The binder, a nanobody, covers a stretch of β-strands and adjoining loops on a bacterial DUF1508 domain-containing protein. This surface mixes aromatic side chains with small polar ones. All structures and binding outcomes here are computed predictions, and none comes from an assay.

Target sequence: MSAKYEIFRSGHNSQYYFRLKAGNGEIILQSEGYQSKAGAQNGVGSVRQNSPYDHLYDRKTSSNGTPYFVLNATNGQIIGASQMYSSTSARDTGISSVKANGPTAPTVDLT

Starting nanobody: QVQLVESGGGLVQAGGSLRLSCTASGRTSSISAMAWFRQAPGKERDRVSAISLIFDLTWYHDSVKGRFTISRDNAKNTVYLQMNSLKPEDTAVYYCAADDSGGFFFTDKYDYWGQGTQVTVSS

Here is the predicted structure of the unmutated complex.
Amino acid sequence: MSAKYEIFRSGHNSQYYFRLKAGNGEIILQSEGYQSKAGAQNGVGSVRQNSPYDHLYDRKTSSNGTPYFVLNATNGQIIGASQMYSSTSARDTGISSVKANGPTAPTVDLT
Amino acid sequence: QVQLVESGGGLVQAGGSLRLSCTASGRTSSISAMAWFRQAPGKERDRVSAISLIFDLTWYHDSVKGRFTISRDNAKNTVYLQMNSLKPEDTAVYYCAADDSGGFFFTDKYDYWGQGTQVTVSS
């Protein structure tokens, strides 16, 4: 299997979302909601442009100490967030996966 | 406006089980995430578990992993917390929370809160 972005519309809140899946099917980056498909498509483009650069990743810890990360655009907006990881090592592997797949993974329109 | 109502709390002996329910009403189609928090006397409110209604991802505090399970029933706008192997340290008021901003589900910022249900685990 290969990595891909999926753009979908939630039946729950009618907003558009994207997610980046690694080749193993794991969701390695998730978006906020967008009011339009074009917004979500632009969000994917932003991830492609920004995902190669380590300084755009914020390595974060939840209130209970669980590691995760967010990816920023150069304007400071958060454009994606990871799942919660079991360790900082697993989180850092997730960052490497987004760097590897984010620039080039094809987009699948599930709307 | 979204209203959240918790139920299922009570007194249980250590090692026992309880199932909490949180039913959402009102503008429930806007909810993107739901979570359970707890607050013991003299302590800060802590997130116990969360679920993304968008991505079907779940999260658990380390202290409850393997013992608690969050689940949902979208047809009933209800989220459940199955609490097994309860310990006295699980004693707290449990709160349901919901987010309708479309934001990330694993933060502590939630837009709506229930009034809480007491869980007491006796030794």
């Amino acid at each position: 299997m290969s990595a891909k972005y999926e753009i979908f519309r939630s039946g729950h809140n009618s907003q558009y979302y994207f997610r980046l899946k690694a080749g193993n099917g794991e969701i390695i980056l998730q978006s906020e909601g967008y009011q339009s498909k074009a917004g979500a498509q632009n969000g994917v483009g932003s991830v492609r442009q920004n995902s190669p650069y380590d300084h755009l990743y914020d390595r974060k810890t939840s209130s209970n100490g669980t590691p995760y990360f967010v990816l920023n655009a150069t304007n400071g907006q958060i454009i994606g967030a990871s799942q919660m990881y079991s360790s900082t090592s697993a989180r850092d592997t997730g960052i490497s996966s987004v760097k590897a797949n984010g620039p080039t993974a094809p987009t699948v329109d599930l709307t | 406006q979204v209203q959240l109502v918790e139920s299922g709390g009570g007194l249980v002996q250590a090692g026992g089980s309880l199932r909490l329910s949180c039913t959402a009403s009102g503008r429930t189609s806007s909810i993107s995430a739901m979570a359970w928090f707890r607050q013991a006397p003299g302590k800060e409110r802590d997130r116990v578990s969360a679920i993304s209604l968008i991505f079907d991802l779940t999260w658990y505090h380390d202290s409850v992993k393997g013992r608690f399970t969050i689940s949902r029933d979208n047809a009933k706008n209800t989220v459940y917390l199955q609490m097994n192997s309860l310990k006295p340290e699980d004693t707290a008021v449990y709160y349901c929370a919901a987010d309708d901003s479309g934001g990330f589900f694993f933060t502590d910022k939630y837009d709506y809160w229930g009034q809480g249900t007491q869980v007491t685990v006796s030794s």

Numbering is sequential along each chain, with no antibody scheme. Initially, the nanobody's CDR1 loop meets target His12, CDR2 lies against target Phe8 and Tyr17, and CDR3 reaches from target Gln30 to Met84. Every replacement is in the binder, and each variant is compared with the parent, the best design so far.

## Variant 1

Tyrosine goes in place of Ser30, Leu53 and Phe106. Of the two designs, the parent is the better predicted binder. Its Leu53 rests against target His12, and Phe106 against target Tyr68, Ala81 and Met84. The variant has no reliable pose, so the cause is unclear.

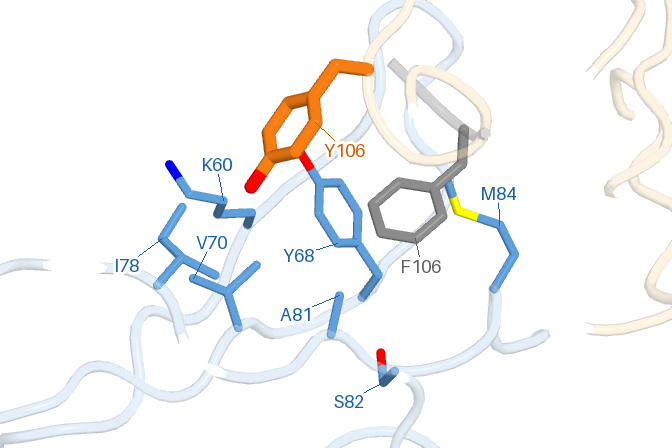
Tyrosine in place of Phe106, overlaid on the parent's pose near target Tyr68, Ala81 and Met84, with the old side chain gray, the new orange and target residues blue. Throughout, dashed lines are the polar contacts of just the one model drawn; the discussion ignores those that don't recur across predictions.

## Variant 2

With asparagine in place of Leu57 and tyrosine in place of Phe106, the variant shows better predicted binding. Leu57 only grazes target Ile27 and Gln30, whereas Asn57 hydrogen-bonds to Gln30, a plausible gain from pairing two amides. Tyr106 keeps only target Met84 as a packing partner. Neither replacement is tested alone, and both carry forward.

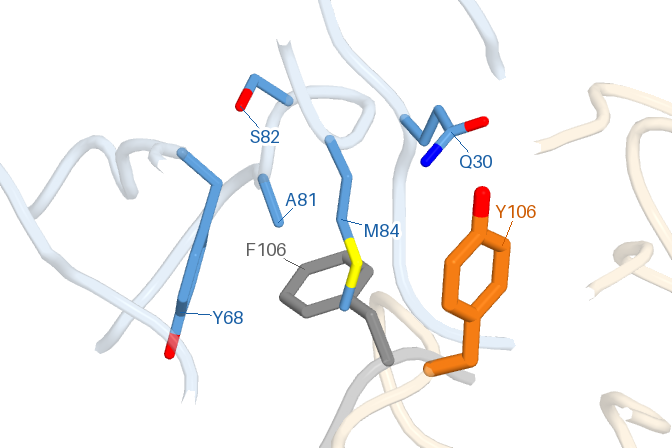
Tyrosine in place of Phe106, with target Tyr68, Ala81 and Met84.

## Variant 3

Given aspartate in place of Ser29 and threonine in place of Ile31, the nanobody is expected to bind more strongly. Asp29 settles against target Asn13, which serine only brushes. Thr31 keeps the backbone hydrogen bond to target His12, and its hydroxyl adds another. Polar side chains seem to suit this polar loop, and both join the parent.

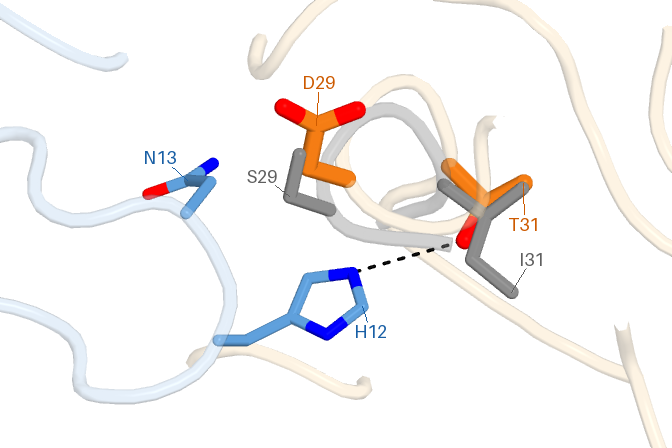
Aspartate in place of Ser29 and threonine in place of Ile31, with target His12 and Asn13.

## Variant 4

This variant has isoleucine in place of Thr31, tyrosine in place of Phe55 and threonine in place of Asp99. The prediction favors the parent. Tyr55 adds hydrogen bonds to the backbone of target Phe18 and Ser31, but Ile31 gives up the side-chain bond to target His12. The binder's framework Arg47 also loses target Asn64 and Thr66. Position 99 makes no lasting contact in either design.

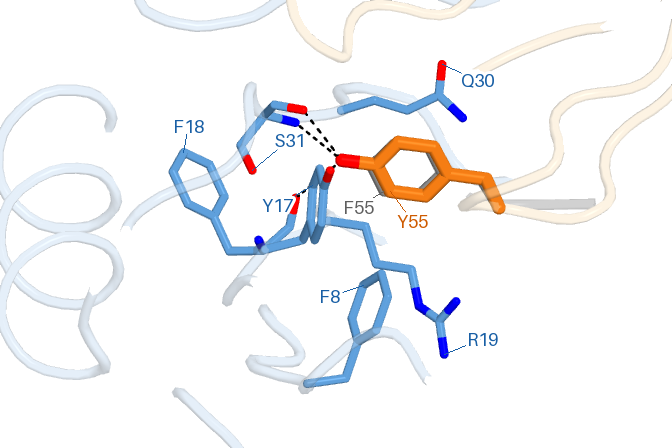
Tyrosine in place of Phe55, with target Phe8, Tyr17, Phe18 and Ser31.

## Variant 5

Serine in place of Leu53, with asparagine in place of Asp108, gives much poorer predicted binding and no dependable pose. Serine offers target His12 less surface than leucine does, and asparagine removes the charge from a group bonded to the backbone of target Ser63. Either could matter.

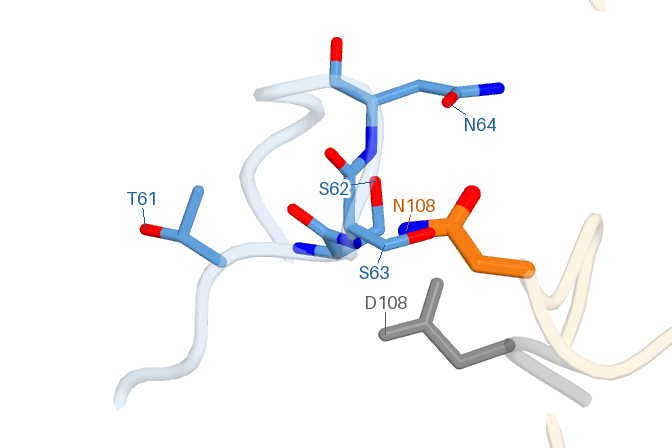
Asparagine in place of Asp108, overlaid on the parent's pose near target Ser62, Ser63 and Asn64.

## Variant 6

With isoleucine in place of Thr31, arginine in place of Ile54 and leucine in place of Phe104, the nanobody should bind far less strongly, by prediction. No convincing pose emerges. Ile54 lies against target Phe8, His12 and Tyr17, where a long charged chain may fit badly, but the bond from Thr31 and the ring beside target Glu32 disappear too.

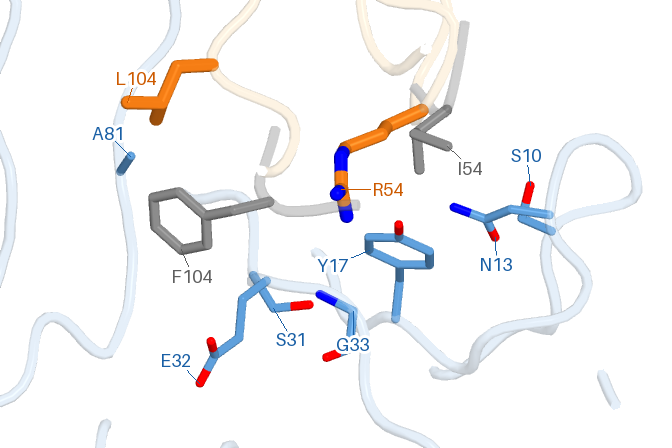
Arginine in place of Ile54 and leucine in place of Phe104, overlaid on the parent's pose near target Tyr17 and Glu32.

## Variant 7

Here isoleucine stands in place of Thr31 and tyrosine in place of Phe55. The parent is by far the better predicted binder. Again Tyr55 gains hydrogen bonds, while those from Thr31 to target His12 and from Arg47 to target Thr66 go. Variant 4 differs only by Thr99 and falls less, which suggests that Thr99 helps, though no direct contact explains it.

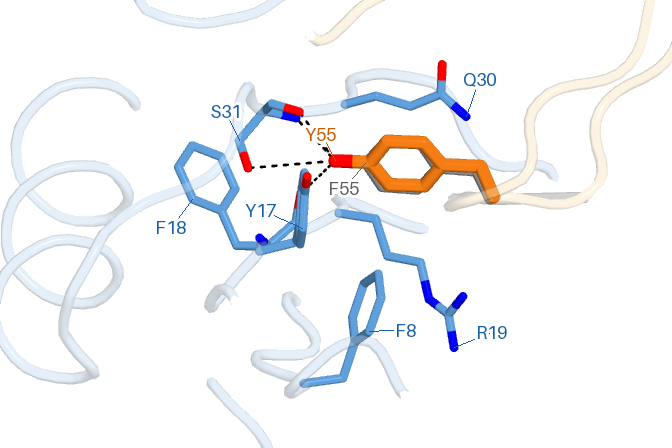
Tyrosine in place of Phe55, with target Phe18, Arg19, Gln30 and Ser31.

## Variant 8

Tyrosine in place of Phe55, threonine in place of Asp99 and leucine in place of Phe105 together give better predicted binding. Tyr55 keeps the ring's packing on target Phe8, Tyr17, Arg19 and Gln30, and its hydroxyl bonds to the backbone of target Phe18 and Ser31. Leu105, like its predecessor, scarcely meets the target. The pose shifts, and Arg47 trades its bond to target Thr66 for one to Asn64.

The contrast with variant 4 points to keeping Thr31, adding Leu105, or both. All three replacements carry forward.

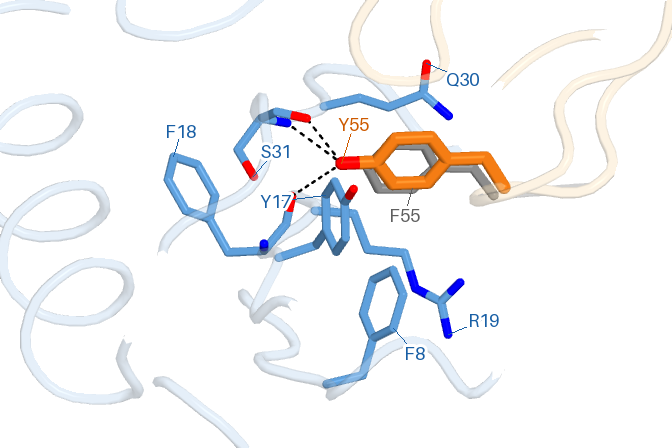
Tyrosine in place of Phe55, with target Phe8, Tyr17, Phe18 and Ser31.

## Variant 9

With histidine in place of Tyr55 and arginine in place of Gly102, the nanobody is expected to bind far more weakly. The smaller ring loses target Tyr17 and both backbone bonds, probably for lack of reach. Arg102 finds no stable partner. The pose moves, and Tyr106 loses a backbone bond that the parent makes to target Ser63.

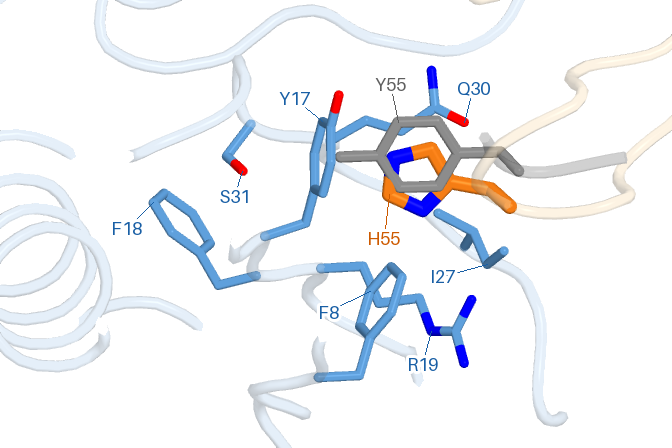
Histidine in place of Tyr55, with target Phe8, Tyr17, Arg19 and Gln30.

## Variant 10

Histidine goes in place of Ile54 and serine in place of Asp108. The prediction strongly favors the parent, and the variant's pose is uncertain. A polar ring may pack less well than isoleucine on target Phe8 and Tyr17, while serine may be too short to reproduce aspartate's hold on target Ser63.

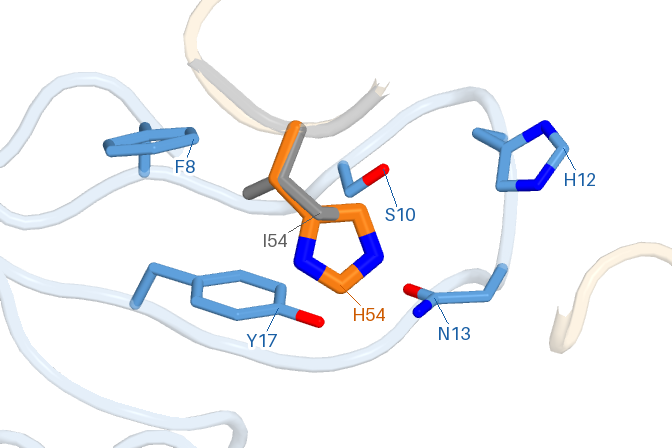
Histidine in place of Ile54, overlaid on the parent's pose near target Phe8 and Tyr17.

## Variant 11

The variant with leucine in place of Thr28, isoleucine in place of Leu53 and arginine in place of Trp59 shows much poorer predicted binding. The first two positions contact target His12, and Trp59 spreads across target Asn64 and Met84. Arginine lacks that broad ring, but without a trustworthy pose no single cause stands out.

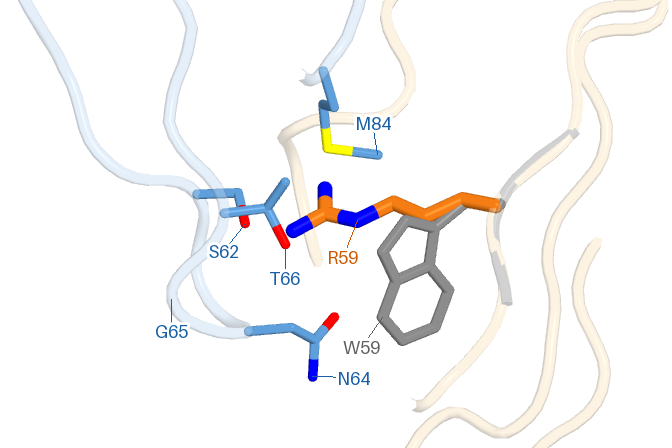
Arginine in place of Trp59, overlaid on the parent's pose near target Asn64 and Met84.

## Variant 12

Given phenylalanine in place of both Asp29 and Tyr55, and isoleucine in place of Asn57, the nanobody is predicted to bind far less strongly. Phe29 no longer packs on target Asn13, Phe55 lacks the bonding hydroxyl, and backbone bonds from Tyr106 and Asp108 to target Ser63 vanish. New packing of Ile57 on target Ile27 apparently cannot repay these losses.

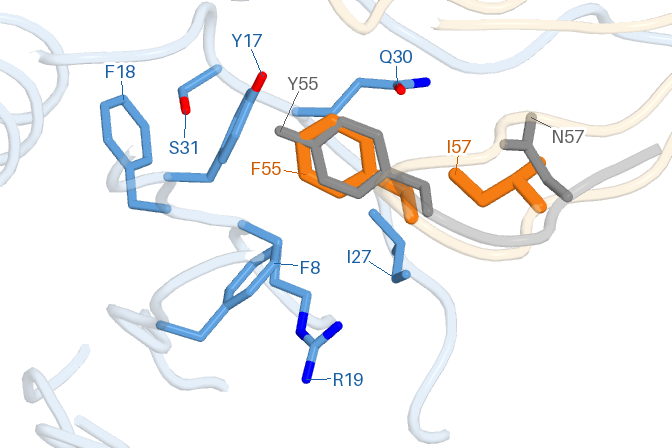
Phenylalanine in place of Tyr55 and isoleucine in place of Asn57, with target Phe18, Ile27 and Ser31.

## Variant 13

Tyrosine goes in place of Ile54 and tryptophan in place of Tyr55. The parent is much the better predicted binder, and the variant cannot be placed reliably. Enlarging both neighbors may crowd target Phe8 and Tyr17, and tryptophan also lacks the hydroxyl that reaches the target backbone.

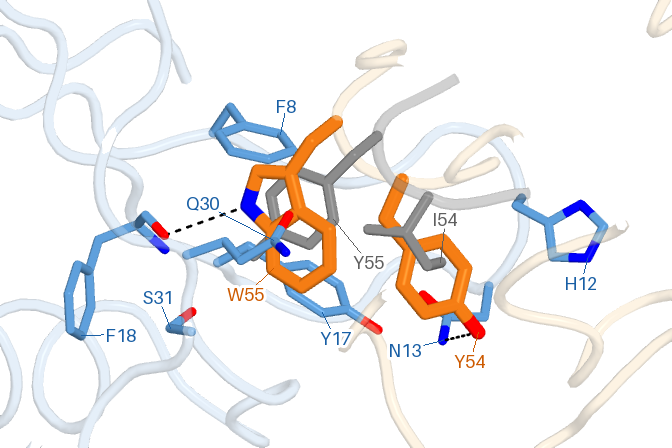
Tyrosine in place of Ile54 and tryptophan in place of Tyr55, with target Phe8 and Tyr17.

## Variant 14

Histidine in place of Thr28, leucine in place of Tyr55 and glutamine in place of Gly102 give much poorer predicted binding, with no clear pose. Leucine supplies neither ring nor hydroxyl, a plausible cost. The changes beside target His12 and at the lightly contacting glycine may also contribute.

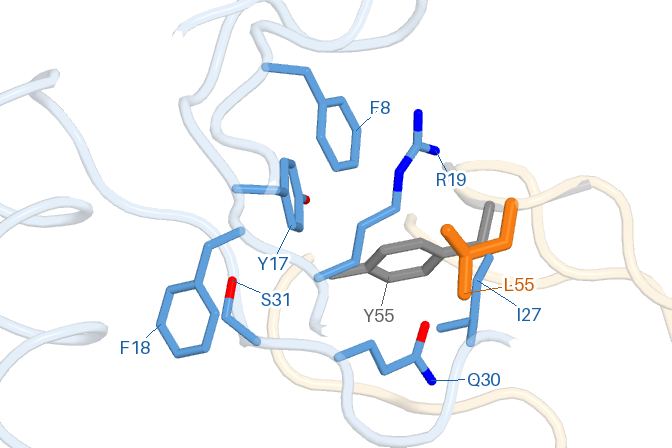
Leucine in place of Tyr55, with target Phe8, Tyr17, Arg19 and Gln30.

## Variant 15

With asparagine in place of Phe104 and tyrosine in place of Asp108, the nanobody is expected to bind far more weakly. Phe104 covers target Gln30, Ser31, Glu32 and Ala81, which the smaller asparagine only skims. Tyr108 gives up target Ser63 for Ser62 and Asn64, and its new bond to Asn64 comes as Arg47 loses its own. Both lost packing and lost bonds probably count.

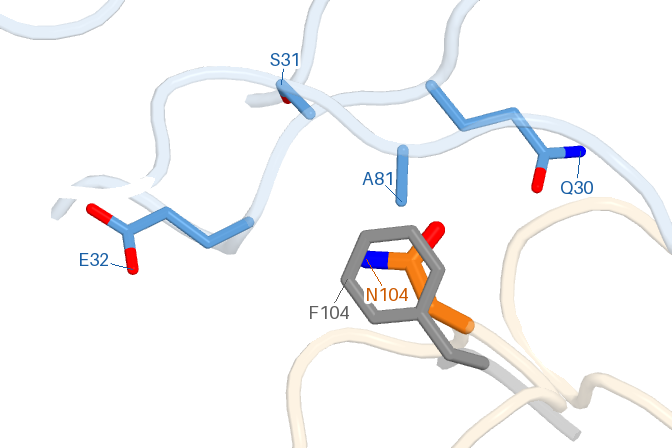
Asparagine in place of Phe104, with target Gln30, Ser31, Glu32 and Ala81.

## Variant 16

This variant has histidine in place of Tyr55, serine in place of Asn57 and leucine in place of Asp108. The parent is predicted to bind far better. No firm pose results, but variant 9 suggests that histidine loses tyrosine's bonds, and leucine's side chain cannot bond to target Ser63. Asn57 by now only brushes target Gln30.

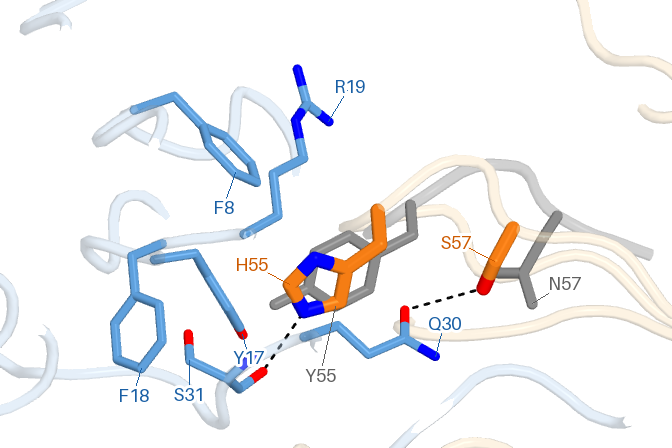
Histidine in place of Tyr55 and serine in place of Asn57, with target Tyr17, Gln30 and Ser31.

## Variant 17

Arginine in place of Tyr55, with isoleucine in place of Thr107, shows much poorer predicted binding and an unresolved pose. Thr107 hardly contacts target Ser63, so suspicion falls more on Arg55, which trades the ring for a positive charge beside target Arg19.

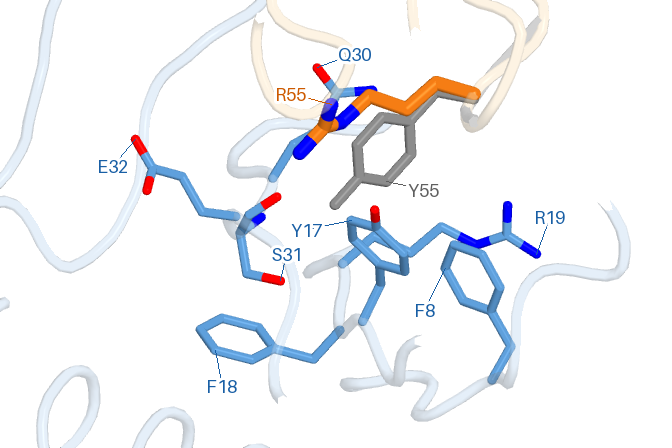
Arginine in place of Tyr55, overlaid on the parent's pose near target Phe8, Tyr17 and Arg19.

## Variant 18

With leucine in place of Asp29 and threonine in place of Asp108, the nanobody is expected to bind less strongly. Leu29 only grazes target Asn13. Thr108 keeps one hydrogen bond to target Ser63, perhaps softening the loss, but the backbone bonds to that serine from positions 106 and 108 go. So do the bonds from Arg47 to target Asn64 and from Tyr55 to target Phe18.

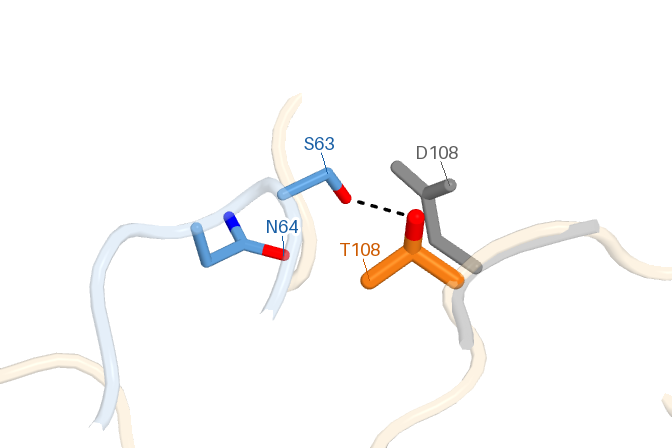
Threonine in place of Asp108, with target Ser63 and Asn64.

## Variant 19

Serine goes in place of Asp29, isoleucine in place of Asn57 and glutamate in place of Thr58. The parent is by far the better predicted binder. Ile57 packs on target Ile27 and Gln30, but Ser29 loosens from target Asn13, and Arg47 and Trp59 lose target Asn64. Position 58 has no steady partner either way. As in variant 12, extra packing at position 57 seems insufficient.

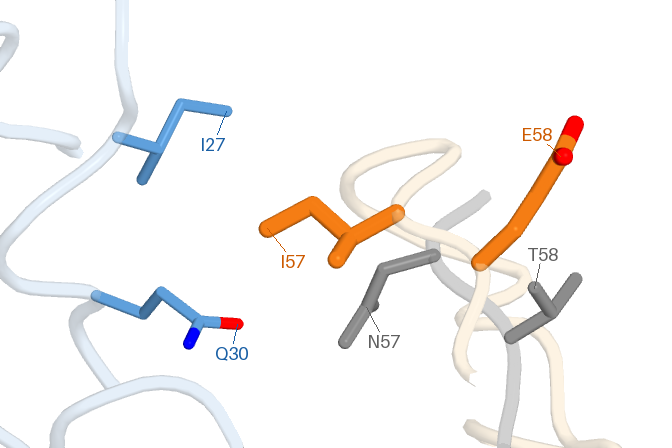
Isoleucine in place of Asn57 and glutamate in place of Thr58, with target Ile27 and Gln30.

## The resulting design

Variant 8 is the best overall, carrying Asp29, Thr31, Tyr55, Asn57, Thr99, Leu105 and Tyr106. It is predicted to bind far better than the starting nanobody, with moderate confidence in the modelled interface.

Final nanobody: QVQLVESGGGLVQAGGSLRLSCTASGRTDSTSAMAWFRQAPGKERDRVSAISLIYDNTWYHDSVKGRFTISRDNAKNTVYLQMNSLKPEDTAVYYCAATDSGGFLYTDKYDYWGQGTQVTVSS

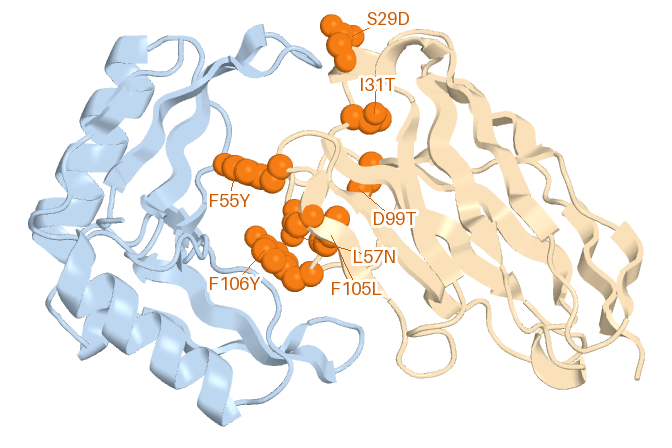
The final complex, with the target pale blue, the binder pale orange and side chains that differ from the start as orange spheres.

The predictions favor a binder with a nonpolar Ile54 against target Phe8 and Tyr17, beside a Tyr55 that both packs and bonds to the target backbone. At target His12 and Asn13, they favor small polar residues at binder positions 28, 29 and 31, with Leu53 for packing. Broad rings suit binder positions 59, 104 and 106, covering target Met84 and the stretch from Gln30 to Glu32. Binder Asp108 and the Tyr106 backbone hold target Ser63, while Arg47 bonds to target Asn64.

Since replacements always come in groups, the warnings are inferences. The predictions argue against bulky or charged residues at binder position 54, exchanging Tyr55 or Asp108, shrinking Phe104, and putting hydrophobic side chains at positions 29, 31 and 57.